# Reshaping a minibinder for a bacterial carrier domain

The target was a carrier domain-containing protein from Candidatus Kaiserbacteria bacterium, or possibly one domain of it: MKSYDEIVSEVKELIALKFNFPLEEIQPSSNISTLAKDSIQLFELLLSFEQYYQMEAAYEDVVQMHTVEDVTKYLAKNKYGVTQ

The starting design was a minibinder of 94 residues: GVKEKIKELKELGKDLNNSPESIRAFLKQAKKVRKAVVKKYREIGGKKKEEADELLQVLKDIAQYLVENPGNIDKKKLKELMDKADETKDKLVN

The site on the target was mostly helical. It combined the nonpolar and aromatic side chains of Ile40, Phe43, Leu47 and Tyr59 with polar Ser39 and acidic Asp38, Glu44, Glu50, Glu56 and Glu60. The binder faced it with its second and third helices.

All structures and effects described here came from a structure prediction model, not from measurement, and real binding may differ. Each mutant was made from the running best, initially the starting design, and compared with it.

## 1. Lys31 to Val

Replacing Lys31 with Val in the binder's second helix was expected to hurt greatly. The lysine had formed salt bridges with target Glu50 and Glu56; with valine, the model could not place the binder reliably. A short, uncharged side chain presumably could not engage those carboxylates. The starting design remained the running best.

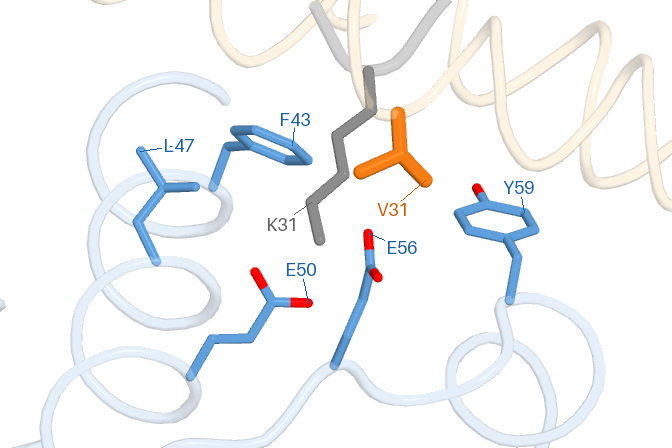
Binder Lys31 (gray) to Val (orange), with target residues including Glu50 and Glu56 in blue. The close-ups each come from a single predicted structure, whose polar contacts are dashed; a bond that most other predictions lack is treated as absent in the text.

## 2. Asp53 to Arg

With Asp53 changed to Arg in the third helix, computed binding went down sharply, and the mutant was dropped. Although close to the like charge of target Asp38, the aspartate had hydrogen-bonded to the backbone of target Ser39 and Ile40. Arginine only grazed target Asp38 and Ser39, the binder shifted, and its Gln57 lost a hydrogen bond to that serine. The backbone bonds apparently mattered more than pairing opposite charges.

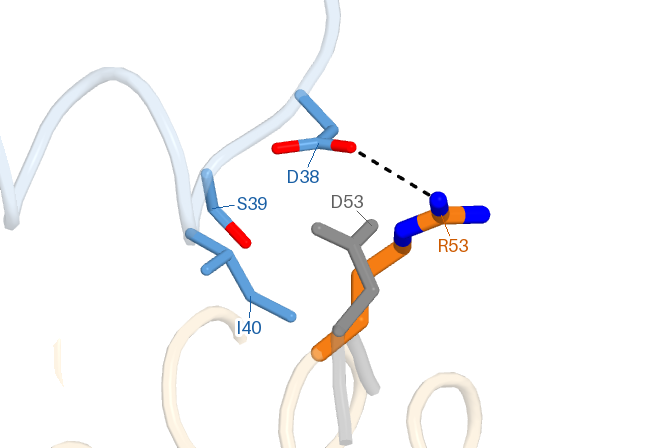
Binder Asp53 to Arg, beside target Asp38, Ser39 and Ile40.

## 3. Leu56 to Tyr

The Leu56 to Tyr mutant was predicted to bind about as well as the running best. This third-helix position stayed against target Ser39 and exchanged target Ile40 for Phe43, while binder Val38 picked up Ile40. Binder Asp53 and Gln57 lost their hydrogen bonds to the target, perhaps offsetting the new packing. Leucine stayed.

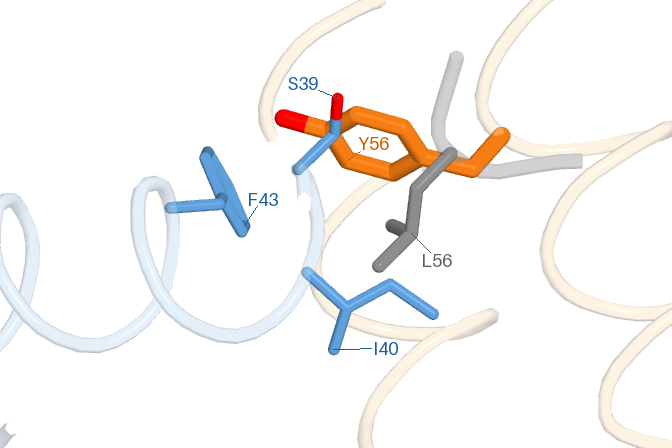
Binder Leu56 to Tyr, with target Ser39, Ile40 and Phe43.

## 4. Leu27 to Ala

Changing Leu27 to Ala in the second helix made the design more likely to bind, by the model. Leucine had only brushed target Tyr59 and Glu60, whereas alanine rested against Tyr59. The small methyl group may have let the helix sit more snugly by the ring. This mutant became the running best.

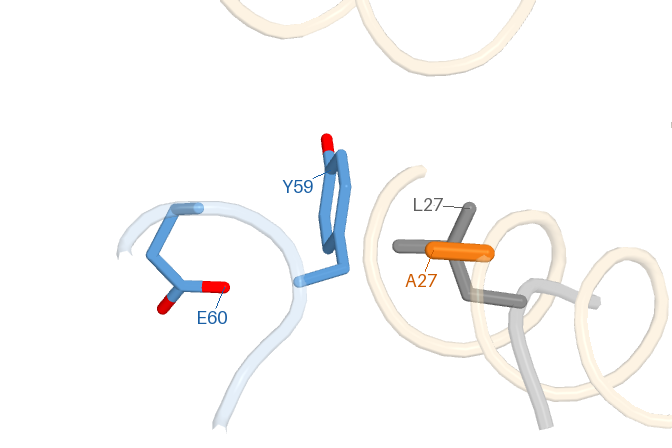
Binder Leu27 to Ala, near target Tyr59 and Glu60.

## 5. Val38 to Leu and Gln64 to Asn

Together, Val38 to Leu and Gln64 to Asn were expected to help. On the second helix, valine had touched target Phe43 and Glu44, and leucine kept only Glu44. On the third, glutamine had lacked a steady partner, but asparagine hydrogen-bonded to target Tyr59. Binder Glu68 also met target Val63. Both replacements were carried forward, though neither could be credited alone.

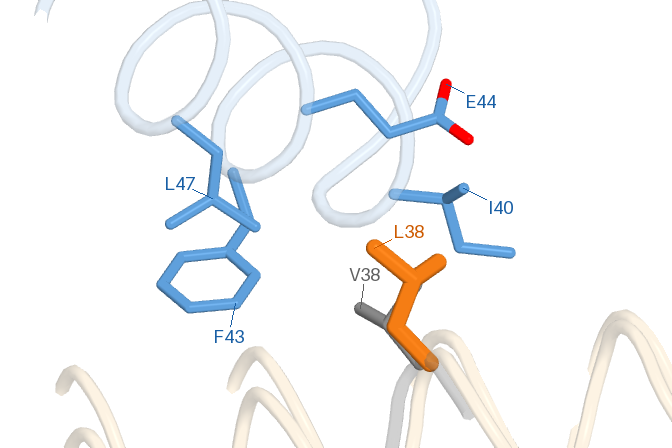
Binder Val38 to Leu, among target Ile40, Phe43, Glu44 and Leu47.

## 6. Lys35 to Met and Lys60 to Leu

The mutant combining Lys35 to Met and Lys60 to Leu was far inferior by the score and was set aside. Methionine, on the second helix, kept target Leu47 but lost Phe43. On the third, leucine traded faint contact with target Leu42 and Tyr59 for faint contact with Phe43. Binder Asn64, Val67 and Glu68 lost interactions too, suggesting that one or both replacements loosened that end of the interface.

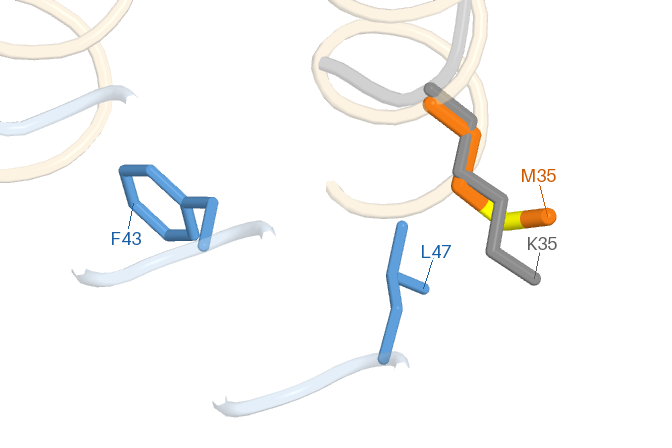
Binder Lys35 to Met, facing target Phe43 and Leu47.

## 7. Lys31 to Arg

Computed binding went down when Lys31 became Arg. Arginine preserved the salt bridges to target Glu50 and Glu56, but lay against Glu56 instead of Phe43. Binder Lys35 also parted from target Leu47, and binder Glu68 from target Val63. Positive charge alone seemed insufficient, with the slimmer lysine probably fitting better. Lysine was retained.

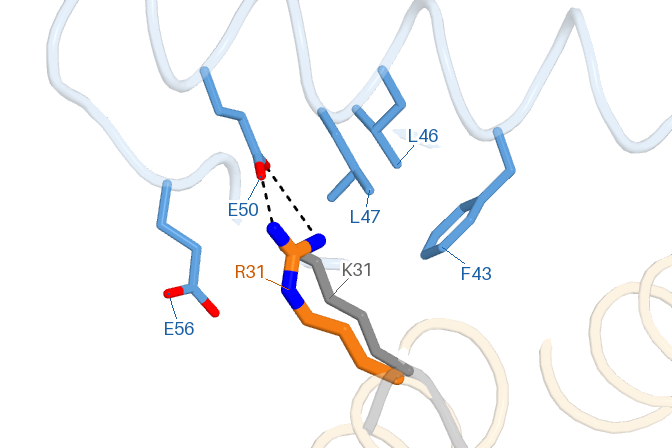
Binder Lys31 to Arg, with target Phe43, Glu50 and Glu56.

## 8. Lys49 to Arg

Lys49 to Arg, in the third helix, left computed binding essentially unchanged. Either residue formed a salt bridge with target Asp38. Arginine added packing against target Ile40 but approached the positive charge of target Lys37, so gain and penalty may have cancelled. The running best stood.

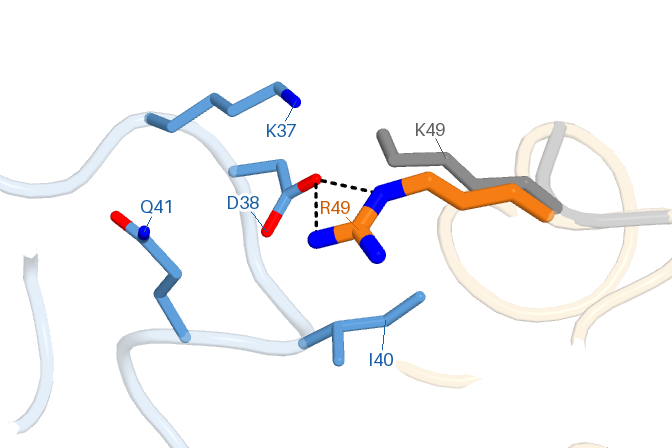
Binder Lys49 to Arg, near target Lys37, Asp38 and Ile40.

## 9. Lys31 to Leu

The Lys31 to Leu mutant was predicted to bind much worse and was discarded. Leucine maintained contact with target Phe43 but could not form salt bridges with target Glu50 and Glu56. Taken with the valine and arginine mutants, this suggested that lysine supplied both packing and charge, and that charge was the costlier loss.

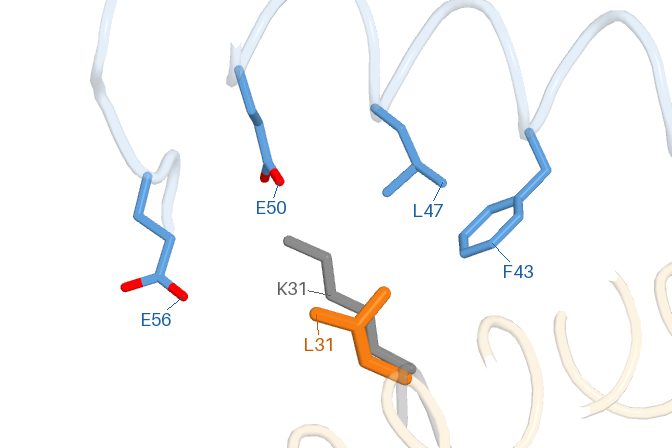
Binder Lys31 to Leu, beside target Phe43, Glu50 and Glu56.

## 10. Leu38 to Lys

By the model, Leu38 to Lys made binding far less likely. Leucine had rested against target Glu44, and the mutant yielded no trustworthy arrangement of the complex. Lysine could in principle pair with that glutamate, but placing a charge near target Ile40, Phe43 and Leu47 may have cost too much. Leucine was kept.

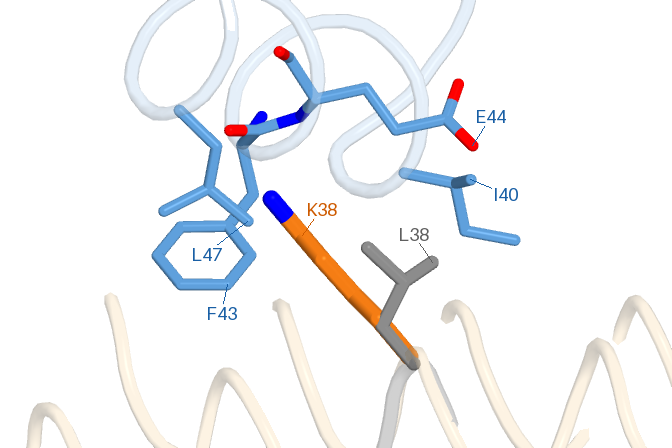
Binder Leu38 to Lys, overlaid on the earlier design's pose, with target Ile40, Phe43, Glu44 and Leu47.

## 11. Asp53 to Glu

Replacing Asp53 with Glu was expected to hurt severely. Aspartate had nestled against target Asp38, Ser39 and Ile40, bonding to the backbone there; with glutamate, the binder's placement was uncertain. Since the charge was the same, the extra methylene probably spoiled the hydrogen-bond geometry. Aspartate stayed.

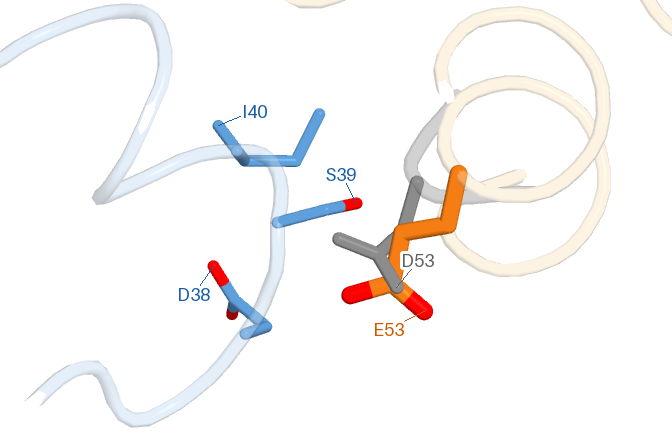
Binder Asp53 to Glu, with target Asp38, Ser39 and Ile40.

## 12. Tyr41 to Leu

Tyr41 to Leu, in the second helix, gave a mutant that was inferior by the score and was not kept. Tyrosine had lain against target Ile40, which leucine scarcely reached. New contacts from binder Leu38 to target Phe43 and from binder Lys49 to target Ile40 apparently did not make up for the ring's reach.

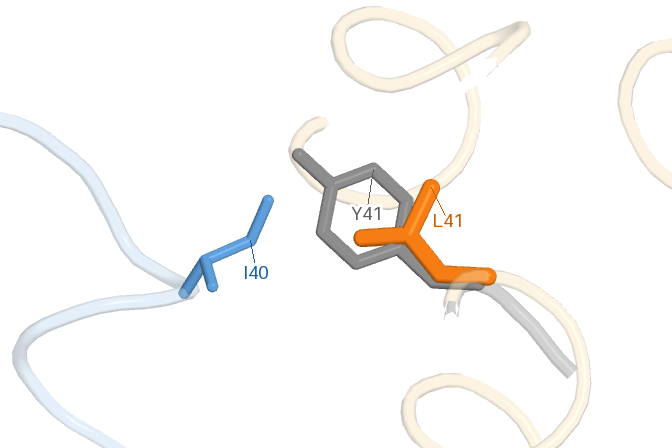
Binder Tyr41 to Leu, next to target Ile40.

## 13. Arg34 to Tyr

Computed binding fell steeply with Arg34 changed to Tyr in the second helix. Arginine had touched target Phe43; tyrosine added target Leu46 and Leu47, and binder Leu38 and Leu56 gained packing as well. However, binder Lys31 and Lys35 came off target Phe43, and binder Arg24 lost its salt bridge to target Glu60. The rigid ring may have displaced more useful interactions than it created. The running best was unchanged.

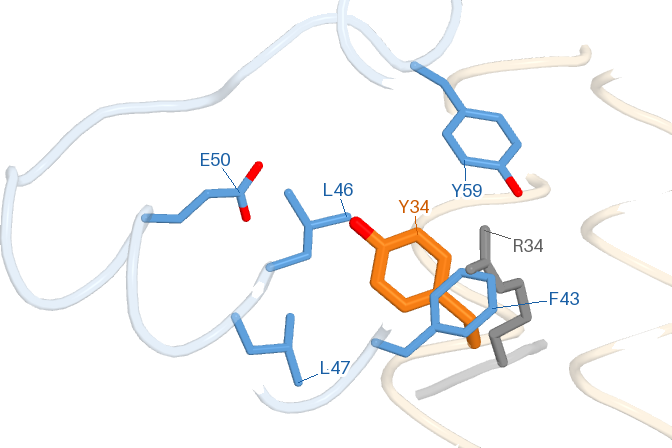
Binder Arg34 to Tyr, among target Phe43, Leu46 and Leu47.

## 14. Asp53 to Glu and Glu68 to Asp

With Asp53 to Glu and Glu68 to Asp, both in the third helix, the design was predicted to bind far worse. Binder Glu53 touched target Ile40 and remained near the like charge of target Asp38, but lacked the backbone hydrogen bonds. The shorter binder Asp68 lost target Val63. Given its earlier result alone, Glu53 could have accounted for the decline. Neither replacement was kept.

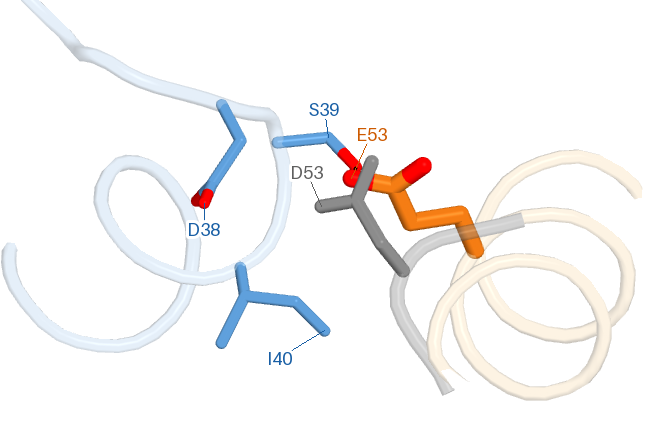
The binder's Asp53 to Glu replacement, facing target Asp38, Ser39 and Ile40.

## 15. Arg34 to Gln

Computed binding went up when Arg34 became Gln. Glutamine kept target Phe43 and both packed against and hydrogen-bonded to target Tyr59. Binder Lys31 gained a hydrogen bond to the backbone of target Ala57, and binder Arg24 and Ala27 settled against target Glu60.

In exchange, binder Asn64 lost its bond to target Tyr59, and the salt bridges from binder Arg24 to target Glu60 and binder Lys31 to target Glu56 disappeared. A compact, neutral amide seemed to suit the target's neighbouring aromatic rings. This mutant became the running best.

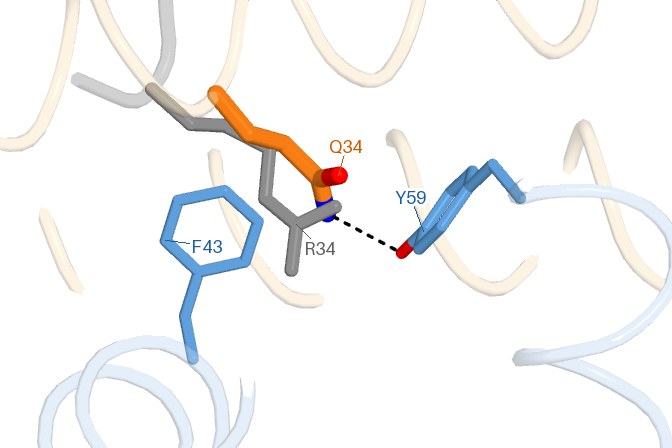
Binder Arg34 to Gln, with target Phe43 and Tyr59.

## 16. Arg24 to Gln and Ala63 to Pro

Pairing Arg24 to Gln with Ala63 to Pro was expected to hurt badly, and both were dropped. On the second helix, glutamine lost arginine's contact with target Glu60. Proline still touched target Tyr59, but binder Lys31 left target Ala57 and Tyr59 while regaining Glu56. Lacking a backbone amide hydrogen, proline may have distorted the third helix, although the replacements were not tested separately.

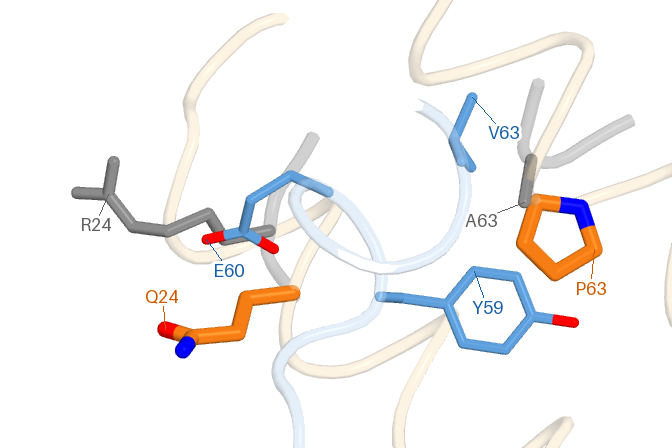
Binder Ala63 to Pro and Arg24 to Gln, near target Tyr59, Glu60 and Val63.

## 17. Lys31 to Ile and Lys60 to Tyr

The mutant carrying Lys31 to Ile and Lys60 to Tyr was much less likely to bind, by the model. Isoleucine kept target Tyr59 but gave up the Phe43 packing, Glu50 salt bridge and Ala57 hydrogen bond. Binder position 60 moved from target Leu42 to Phe43. Although binder Lys35 took over target Glu50, the outcome echoed earlier losses of binder Lys31; the tyrosine's share was unknown. Both lysines stayed.

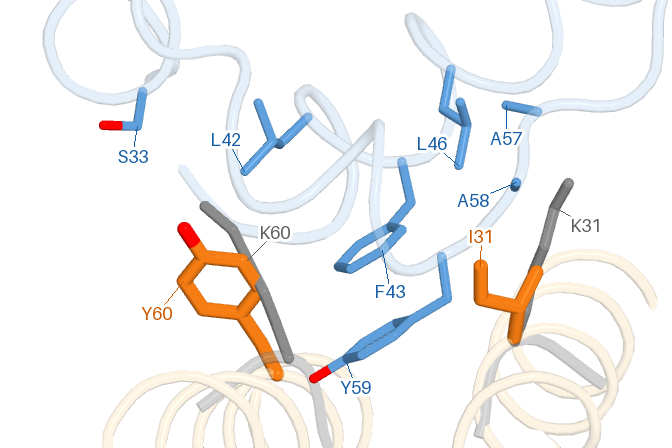
Binder Lys31 to Ile and Lys60 to Tyr, with target Leu42, Phe43, Ala57 and Tyr59.

## 18. Ala52 to Pro

Ala52 to Pro was far inferior by the score and was not adopted. Both residues merely skimmed target Ile40, so direct contact explained little. Proline probably strained the third helix beside binder Asp53, which lost its packing against target Ser39. Farther away, binder Ala27 and Gln34 lost packing against target Glu60 and Tyr59, respectively.

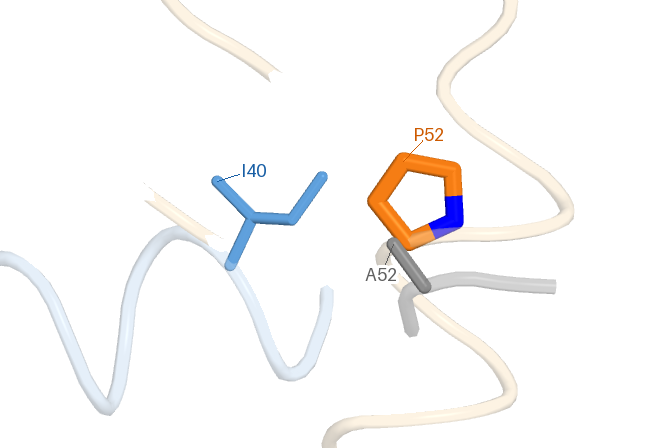
Binder Ala52 to Pro, beside target Ile40.

## 19. Ala27 to Ile and Tyr41 to Leu

The combination of Ala27 to Ile and Tyr41 to Leu was predicted to bind worse. Isoleucine held target Tyr59 but lost Glu60, and leucine again hardly reached target Ile40. Binder Asn64 regained its hydrogen bond to target Tyr59, while binder Lys31 left that ring and target Ala57. Because Tyr41 to Leu had been unfavorable alone, the isoleucine's effect remained unclear. Neither was carried forward.

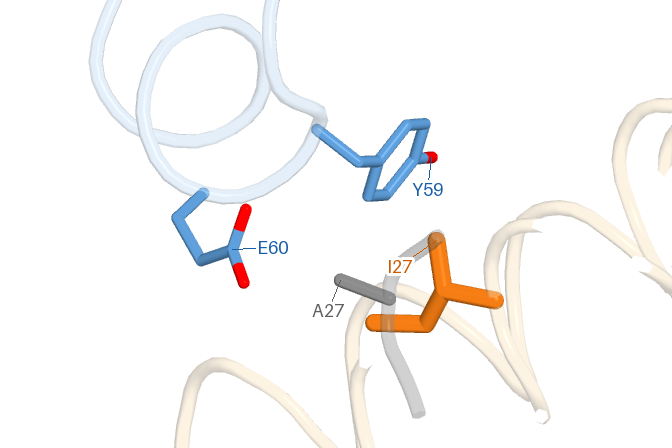
Binder Ala27 to Ile, facing target Tyr59 and Glu60.

## The final design and what the target wants

Mutant 15 was the best overall. It carried Leu27 to Ala, Arg34 to Gln, Val38 to Leu and Gln64 to Asn, had a confidently modelled interface, and was predicted to bind far better than the starting design.

Its sequence was: GVKEKIKELKELGKDLNNSPESIRAFAKQAKKVQKAVLKKYREIGGKKKEEADELLQVLKDIANYLVENPGNIDKKKLKELMDKADETKDKLVN

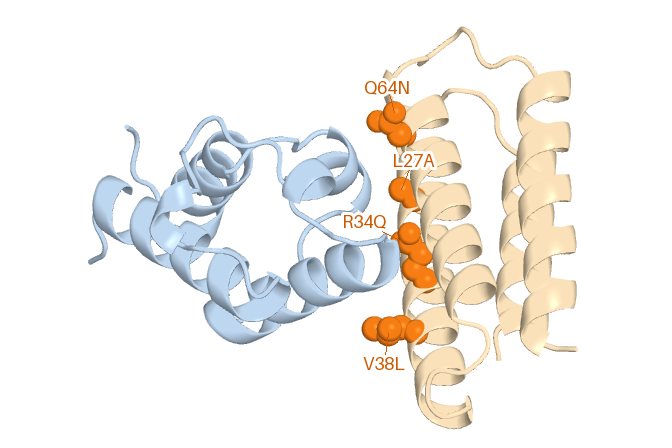
The final complex, with the target in pale blue, the binder in pale orange and side chains that differ from the start as orange spheres.

The predictions most clearly favored keeping binder Lys31 and Asp53. Position 31 seemed to need a slender, positive side chain that could lie along target Phe43 and reach Glu50. Position 53 seemed to need a short carboxylate to accept backbone hydrogen bonds from target Ser39 and Ile40, despite the nearby negative charge.

Around these anchors, the predictions favored a binder with small Ala27 against target Tyr59, the amide of Gln34 spanning target Phe43 and Tyr59, and the ring of Tyr41 on target Ile40. Binder Leu38 and Asn64 were favored as a pair. Binder position 49 tolerated either lysine or arginine opposite target Asp38, and position 56 either leucine or tyrosine.

On the binder, the predictions argued against nonpolar residues at 31, longer side chains at 53, lysine at 38, tyrosine at 34 and proline within the third helix. Even on this acidic site, they favored a close fit of length and shape over simply adding positive charge or hydrophobic contact.